The binder covers a surface of a bacterial aldolase made up of an N-terminal loop, one face of a helix with several charged side chains, and a neighboring patch of exposed backbone. It is a minibinder of 89 residues, and it meets this surface mainly with its first helix, with some help from its third.

Target sequence: MPYDSFPLPFNADRTSLGCWIKTPSSIAVELAARTGFGYLCLDMQHGLVTKEDLVPLLTAARPEAARTLVRVPSNETGIIGWALDAGATGVIVPMVNSAAEAQAAVAACRYSPVGIRSVGPTRAATIYGPAYVDQVIERVQCLPMIETTSALHALDDILSVEGVDAIYVGPSDLSTSLGLGPGNHDGEAPFDEALATIVAACQRHGVVPGIHANTALAVRRFEQGFKIVTIVEDLGSLNTSFAGALNEFADHQ

Starting binder sequence: MLSEEEKEKEGREAMLKYLDDIPELIERRLRRAKPKNASPEEKKEFLDKIENELKEFLEKTKENASLEEAKEFLKKLRKEAEEFIEKHR

The predicted pose of the binder on its target:
């Protein structure tokens, strides 16, 4: 039985555009995978994806989606290990506010002696082969989210952690932490300066900067220097399409 | 069901395929570590060394290394990269 190649890590030399998956729909995942995004992310934190959904949804993404991330609900060893054993190629870990928390997230992704992940990659080894365990340290990606002023204050320390090769900005929590309320606040100095600070620090540390965005902001995030950019969500696409269909007919009535 | 011999063959093939990517993975690690006391020429020479060692390993084993031989070779390359980074920190 041929095994799949584990994808290369994200690279600062080119931009990866992603699709966020909030629904537990294998059909939505199959369609998104066939579209050709650079990655998919299954969202267990604020999406409707549960632990039980991971294997069916990761199965539906193959073979078309090489990079399949899971945003775990929290920085906990058990759920991170489960997502990776299920076959995710990396995790996005919310609310990382210190080097110690970043170290814990990385350790949860790696086997002894350089981590604390328990060995049992049931589906991952089925897909990537019996050499999966040997590849983990170079292949599996741990993306701490930078989404608070505490994380900004600890930014250089977080980016110095071995195994933090990419990060992921959460604009809504970041803006809220800055006192601006949720959402994107382009044009407001505290928000614009925070994003610029993050990108510059990532460049100094050789870390790939990522961000949650949308279709309208994709080009701007690319121009700002982000290289991992989520540009669309399955649930948001459905909502836009349904509303758009009704609006197209509105003048006819 | 796979026999033990078939499992060994598939594991070996997966590891050899992974080894083909190692020079690029090491290059990415050097970009992150930014060994500041290494010139661009020194980095290139090191990466060329890694690629040549991989080529020699595959030729010596006639691209038929056992899984254990491939794992030991991987550990060797990892150690060389760590030593290069530390030497030029």
């Amino acid at each position: 039985m041929p095994y799949d190649s584990f994808p290369l890590p994200f690279n600062a030399d080119r931009t990866s555009l992603g699709c966020w998956i909030k629904t537990p729909s294998s059909i939505a995942v199959e369609l998104a995978a066939r579209t050709g995004f650079g990655y998919l992310c299954l969202d267990m934190q604020h999406g409707l994806v549960t632990k039980e959904d991971l294997v069916p949804l990761l199965t539906a993404a193959r073979p078309e989606a090489a990079r399949t991330l899971v945003r775990v609900p929290s920085n906990e060893t058990g759920i991170i290990g489960w997502a990776l054993d299920a076959g995710a190629t990396g995790v996005i870990v919310p609310m990382v506010n210190s080097a110690a928390e970043a170290q814990a997230a990385v350790a949860a992704c790696r086997y002894s002696p350089v981590g604390i992940r328990s060995v049992g990659p049931t589906r991952a080894a089925t897909i990537y082969g019996p050499a999966y365990v040997d590849q983990v340290i170079e292949r599996v990606q741990c993306l701490p989210m930078i989404e608070t002023t505490s994380a900004l204050h600890a930014l250089d320390d977080i980016l110095s952690v071995e195994g933090v090769d990419a990060i992921y900005v959460g604009p809504s929590d970041l803006s809220t932490s800055l006192g601006l309320g949720p959402g994107n606040h382009d044009g407001e100095a505290p928000f614009d300066e925070a994003l610029a600070t993050i990108v510059a620090a990532c460049q100094r540390h050789g870390v790939v900067p990522g961000i949650h965005a949308n279709t309208a902001l994709a080009v701007r995030r690319f121009e700002q220097g982000f290289k991992i950019v989520t540009i669309v969500e399955d649930l948001g696409s459905l909502n836009t399409s349904f509303a758009g269909a009704l609006n197209e007919f509105a003048d006819h009535q | 069901m796979l026999s033990e011999e078939e499992k060994e063959k598939e594991g070996r093939e997966a590891m050899l395929k992974y080894l083909d990517d190692i020079p690029e993975l090491i290059e990415r690690r050097l970009r992150r570590a930014k060994p500041k006391n290494a010139s661009p020429e020194e980095k290139k020479e090191f990466l060329d060394k890694i690629e040549n060692e991989l080529k020699e390993f595959l030729e010596k084993t006639k691209e038929n290394a056992s899984l254990e031989e491939a794992k030991e070779f991987l550990k060797k390359l990892r150690k060389e990269a760590e030593e290069f980074i530390e030497k030029h920190r």

All structures here are predicted, and each effect reflects a model's scoring of the interface, with nothing measured. Each step mutates the parent sequence, meaning the best binder so far, and is compared with it.

## Step 1: R12Q and I22M

Arg12 and Ile22 both lie in the binder's first helix, and neither has a steady contact with the target. The double mutant ranks better and becomes the parent sequence.

Gln12 also stays clear of the target, while Met22 packs against the target's Glu138. The longer, flexible methionine may reach a surface that isoleucine cannot, but the gain cannot be assigned to either mutation alone.

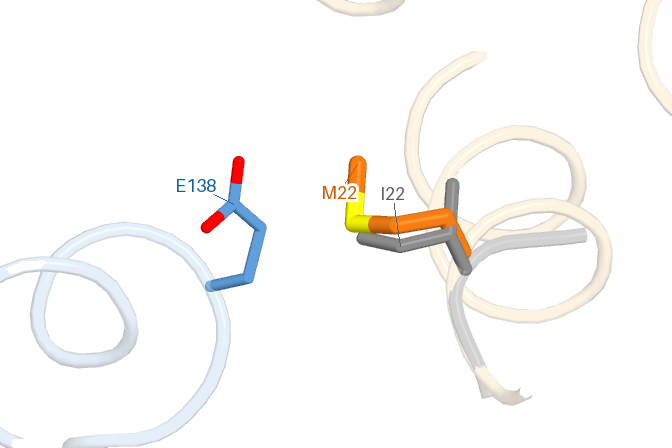
I22M beside the target's Glu138, with the old side chain in gray, the new one in orange and target residues in blue. Here and below, any dashes link polar atoms that lie close in one sampled model; the text counts only contacts that most of the models share.

## Step 2: Y18H

The binder's Tyr18 rests against Asp134, Gln135 and Arg139 of the target helix, and hydrogen-bonds to Glu138 and the backbone of Asp134. Histidine here is superior by the score, and the mutation is kept.

His18 gives up the Asp134 contacts, but packs against Gln135, Glu138 and Arg139 and hydrogen-bonds to the last two. Its compact ring can both donate and accept a hydrogen bond, which probably suits a spot between an acidic and a basic side chain.

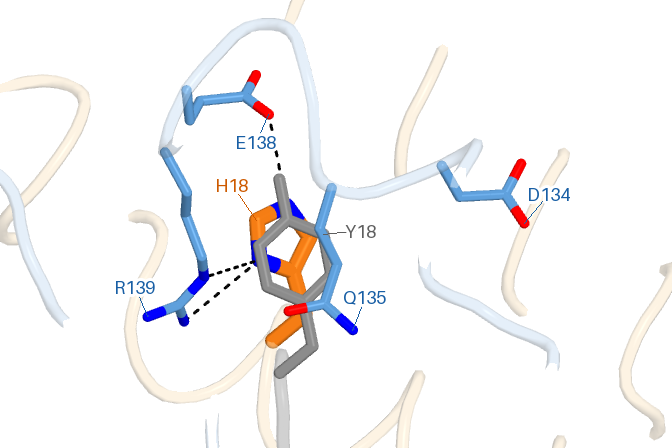
Y18H with the target's Asp134, Gln135, Glu138 and Arg139.

## Step 3: M15Y

One turn back along the binder helix, Met15 lies against the target's Ala131 and Asp134. The mutation is predicted to boost binding, so it joins the parent sequence.

Tyr15 keeps both contacts and adds a hydrogen bond to Asp134, a likely source of the gain, since methionine has no donor to offer a carboxylate. Asp134 also trades its salt bridge with the binder's Lys71 for one with Arg78. Elsewhere, the binder's Ala14 settles against the target's Pro130, and its Arg28 gains a hydrogen bond to the backbone of Phe10.

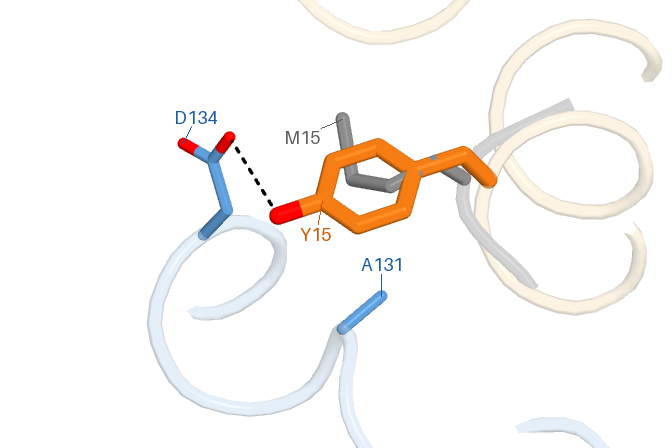
M15Y with the target's Ala131 and Asp134.

## Step 4: G11M

Gly11, in the first binder helix, only grazes the target's Pro130. With methionine in its place the design ranks about the same, and the parent sequence stands.

Met11 packs against Pro130 and Ala131, and the backbone of the binder's Ala14 hydrogen-bonds to the target's Gln135. However, the two contacts that Ala14 and Arg28 gained in step 3 disappear, so gains and losses may simply cancel.

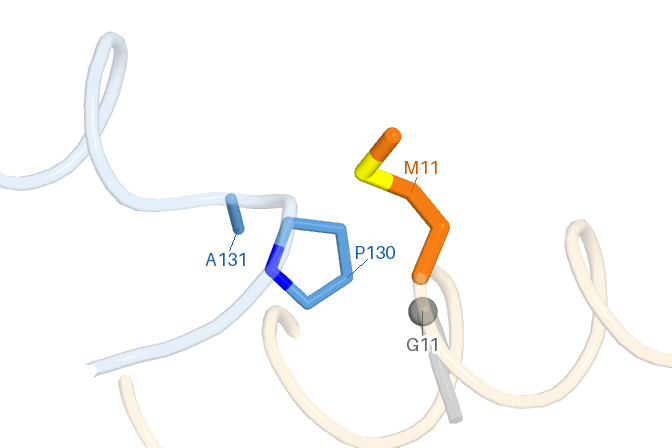
G11M with the target's Pro130 and Ala131.

## Step 5: H18D

The binder's His18 touches the target's Gln135, Glu138 and Arg139, with hydrogen bonds to the latter two. The aspartate variant is far less likely to bind, by the model, and is dropped.

Asp18 forms a salt bridge with Arg139 and a hydrogen bond with Gln135, but no longer touches Glu138, and the binder's Met22 loses that residue too. Contacts shift further along the helix, bringing the binder's Glu27 near the like-charged Asp13 of the target. Tyrosine and histidine can both donate a hydrogen bond to Glu138, whereas aspartate probably repels it, at a cost the new salt bridge does not repay.

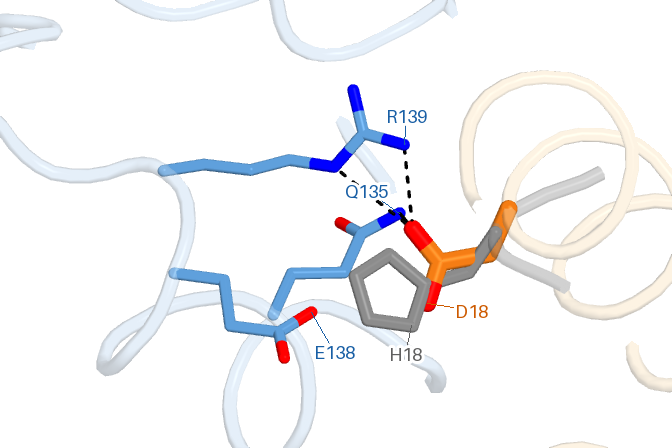
H18D with the target's Gln135, Glu138 and Arg139.

## Step 6: R28L and R29E

Further along the first helix, the binder's Arg28 hydrogen-bonds to the backbone of the target's Pro9 and Phe10 and leans on Asn11. Arg29 only brushes the target's Glu162. Together the mutations are inferior by the score, and the pair is not kept.

Leu28 packs against the target's Pro9 and Asp165, and Glu29 makes no steady contact. Lost backbone hydrogen bonds could be responsible, as could a new negative charge near Glu162. This step alone cannot separate the two.

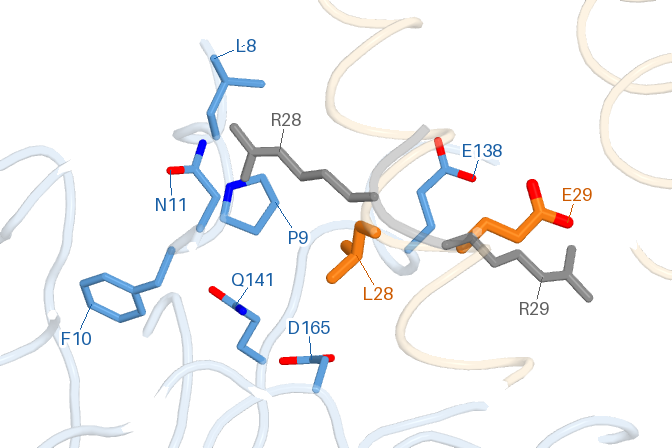
R28L and R29E with target residues including Pro9, Phe10, Asn11 and Asp165.

## Step 7: R78M

From the binder's third helix, Arg78 forms salt bridges with the target's Asp134 and Glu138 and a hydrogen bond to the Asp134 backbone. Methionine is predicted to diminish binding, so arginine stays.

Met78 merely packs against Glu138, and the binder's His18 and Met22 both lose their contacts with that residue. A new salt bridge between the binder's Arg28 and the target's Asp165 does not make up for this. Arg78 probably both offsets the two acidic charges and holds Glu138 where the first helix can use it.

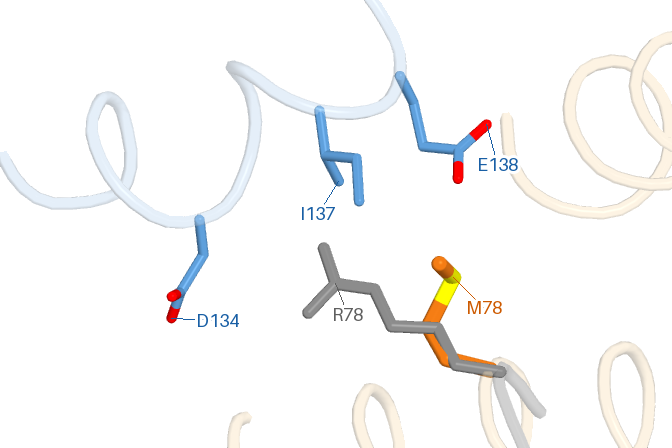
R78M with the target's Asp134, Ile137 and Glu138.

## Step 8: Y15W and D21W

The binder's Tyr15 packs against the target's Ala131 and Asp134 and hydrogen-bonds to the latter. Its Asp21 touches the target's Leu8 and forms a salt bridge with Arg139. With tryptophan at both positions the design ranks far worse and is discarded.

The model cannot place this binder with confidence, so there are no new contacts to read. Removing the hydroxyl and the charge while adding two bulky rings may be too disruptive, though each mutation's share is unknown.

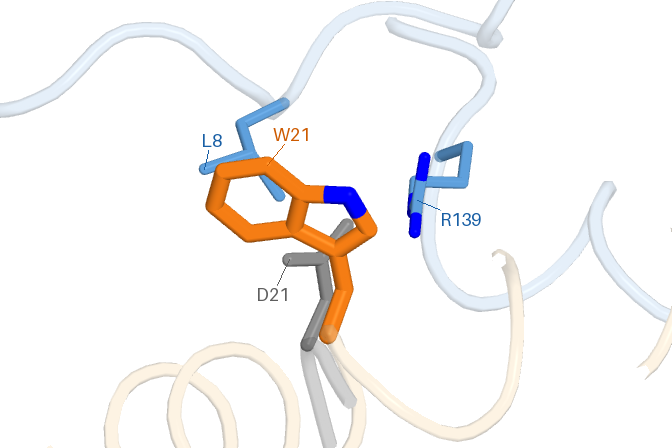
D21W with the target's Leu8 and Arg139.

## Step 9: Y15H and M22N

In the parent sequence, Tyr15 contacts the target's Ala131 and Asp134, while Met22 lies against Glu138. This pair of mutations is far inferior by the score and is not carried forward.

No reliable binding arrangement emerges here either. Histidine may be too short to reach Asp134 as tyrosine does, and asparagine offers less packing surface and favors helices less than methionine. Either or both could matter.

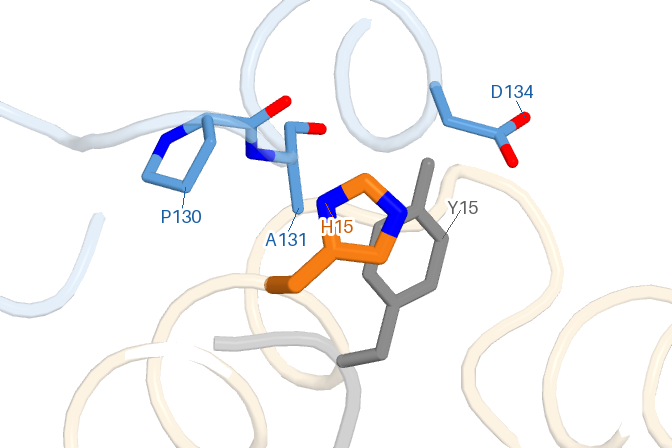
Y15H, with the variant laid onto the earlier design's pose, beside the target's Pro130, Ala131 and Asp134.

## Step 10: E10W

Early in the first binder helix, Glu10 packs against and hydrogen-bonds to the target's Tyr3. Tryptophan leaves predicted binding essentially unchanged, and the parent sequence keeps its glutamate.

Trp10 spreads over the target's Met1, Pro2 and Tyr3 but loses the hydrogen bond. Chain ends are often mobile, so covering more of this one may be worth little.

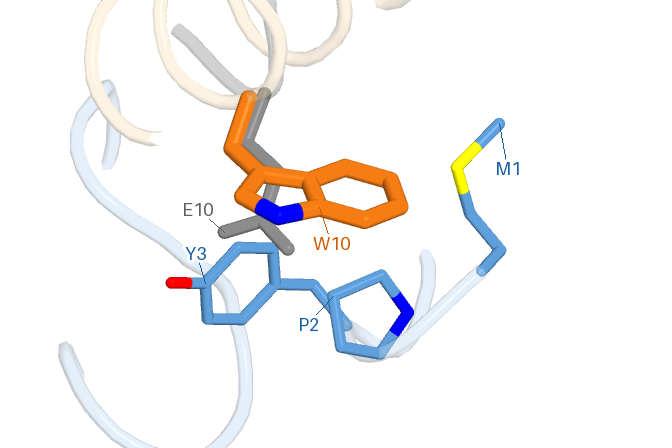
E10W with the target's Met1, Pro2 and Tyr3.

## Step 11: E13L and L25K

The binder's Glu13 has no steady partner on the target, whereas its Leu25 nestles against the target's Leu8, Pro9 and Glu138. By the model, the double mutant is much less likely to bind, and it is set aside.

Its position on the target is too uncertain to give contacts. L25K is the more plausible cause, because it puts a charge against a largely nonpolar patch, but neither mutation is tested alone.

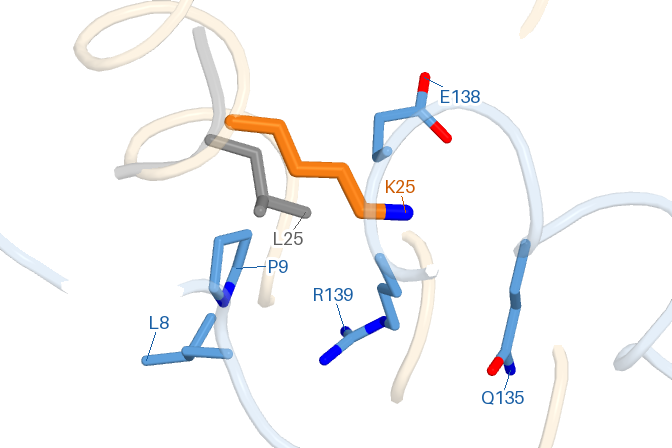
L25K, with the variant laid onto the earlier design's pose, beside the target's Leu8, Pro9, Gln135, Glu138 and Arg139.

## Step 12: R28L

Here the binder's Arg28, which touches the target's Asn11 and hydrogen-bonds to the backbone of Pro9 and Phe10, is mutated by itself. The variant ranks better and becomes the parent sequence.

Leu28 packs against Pro9 and Asn11, probably extending the nonpolar contact made by the binder's Leu25 one turn away. The arginine's hydrogen bonds appear dispensable. Since the step 6 variant differs from this one only by R29E, that mutation accounts for the earlier loss, plausibly through repulsion from the target's Glu162.

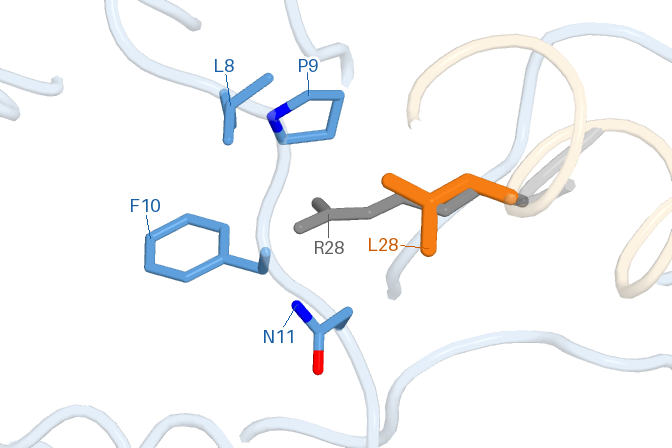
R28L with the target's Leu8, Pro9, Phe10 and Asn11.

## Step 13: E4P

Glu4 sits at the start of the first binder helix, without steady target contacts. Proline is on a par with it by the score and is not adopted.

Pro4 makes no steady contact either. Proline is usually tolerated in the first turn of a helix, which may explain why so little changes.

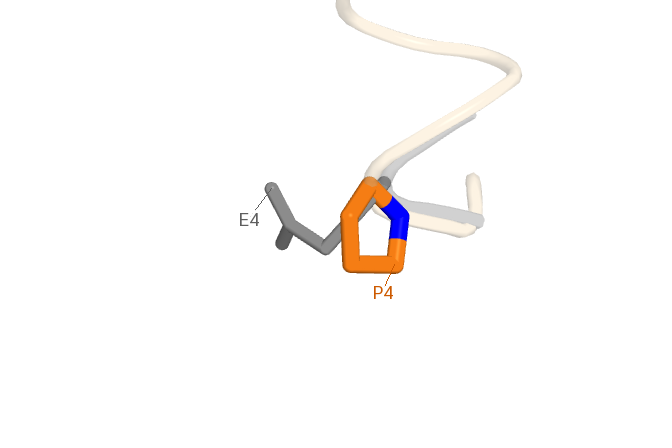
E4P, with no target residue close enough to be drawn.

## Step 14: D21F

The binder's Asp21 lies against the target's Leu8 and Arg139 and forms a salt bridge with the arginine. Phenylalanine is predicted to diminish binding sharply, so the parent sequence is retained.

Phe21 touches the same two residues but cannot form the salt bridge, which suggests that charge matters more here than nonpolar bulk. Losing the same charge may also have contributed to the result in step 8.

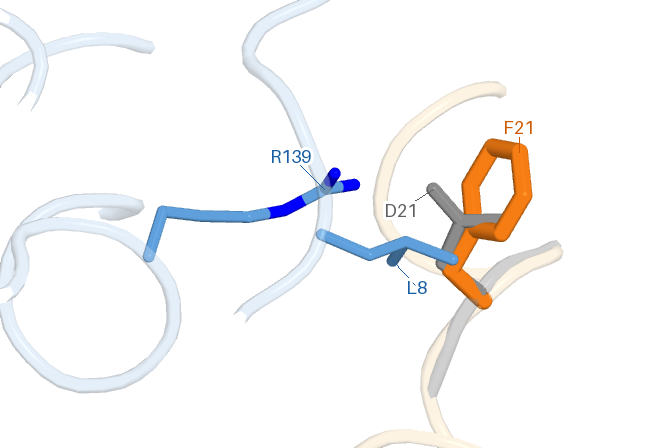
D21F with the target's Leu8 and Arg139.

## The final design

The best design overall is the one from step 12, carrying R12Q, M15Y, Y18H, I22M and R28L. It ranks far better than the starting binder, and its interface is predicted with confidence.

Final binder sequence: MLSEEEKEKEGQEAYLKHLDDMPELIELRLRRAKPKNASPEEKKEFLDKIENELKEFLEKTKENASLEEAKEFLKKLRKEAEEFIEKHR

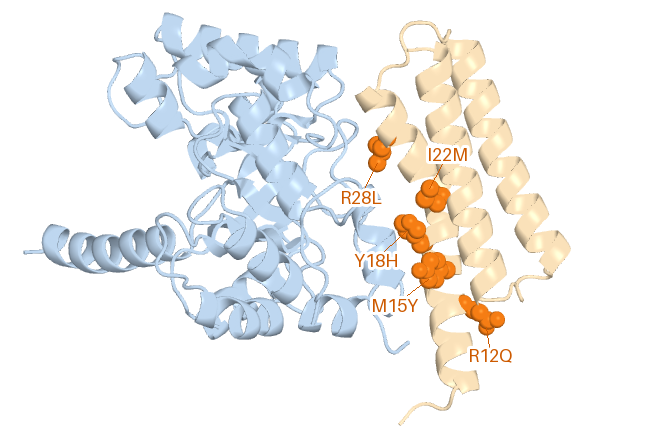
The final complex, with the target in pale blue, the binder in pale orange and side chains that differ from the start as orange spheres.

## What this target wants

Against the target helix, the predictions favor matched polar chemistry. That means a ring at binder position 15 that hydrogen-bonds to Asp134, histidine at 18 between Glu138 and Arg139, an acid at 21 for Arg139, and arginine at 78 spanning Asp134 and Glu138. Around the target's Leu8 and Pro9 they favor leucine at binder position 28 and probably at 25. Methionine at 22 adds packing against Glu138, though its effect is never isolated.

Beyond these, the binder's Arg29, Arg31 and Arg32 pair with the target's Glu162, Asp13 and Asp165, respectively. Arg32 also makes hydrogen bonds to the target backbone, as does the binder's Lys34. Of these four, only position 29 is varied.

The predictions argue against acids at binder positions 18 and 29, against nonpolar replacements for the charges at 21 and 78, and more tentatively against a charge at 25. Extra bulk at 10 or 11 brings no predicted gain.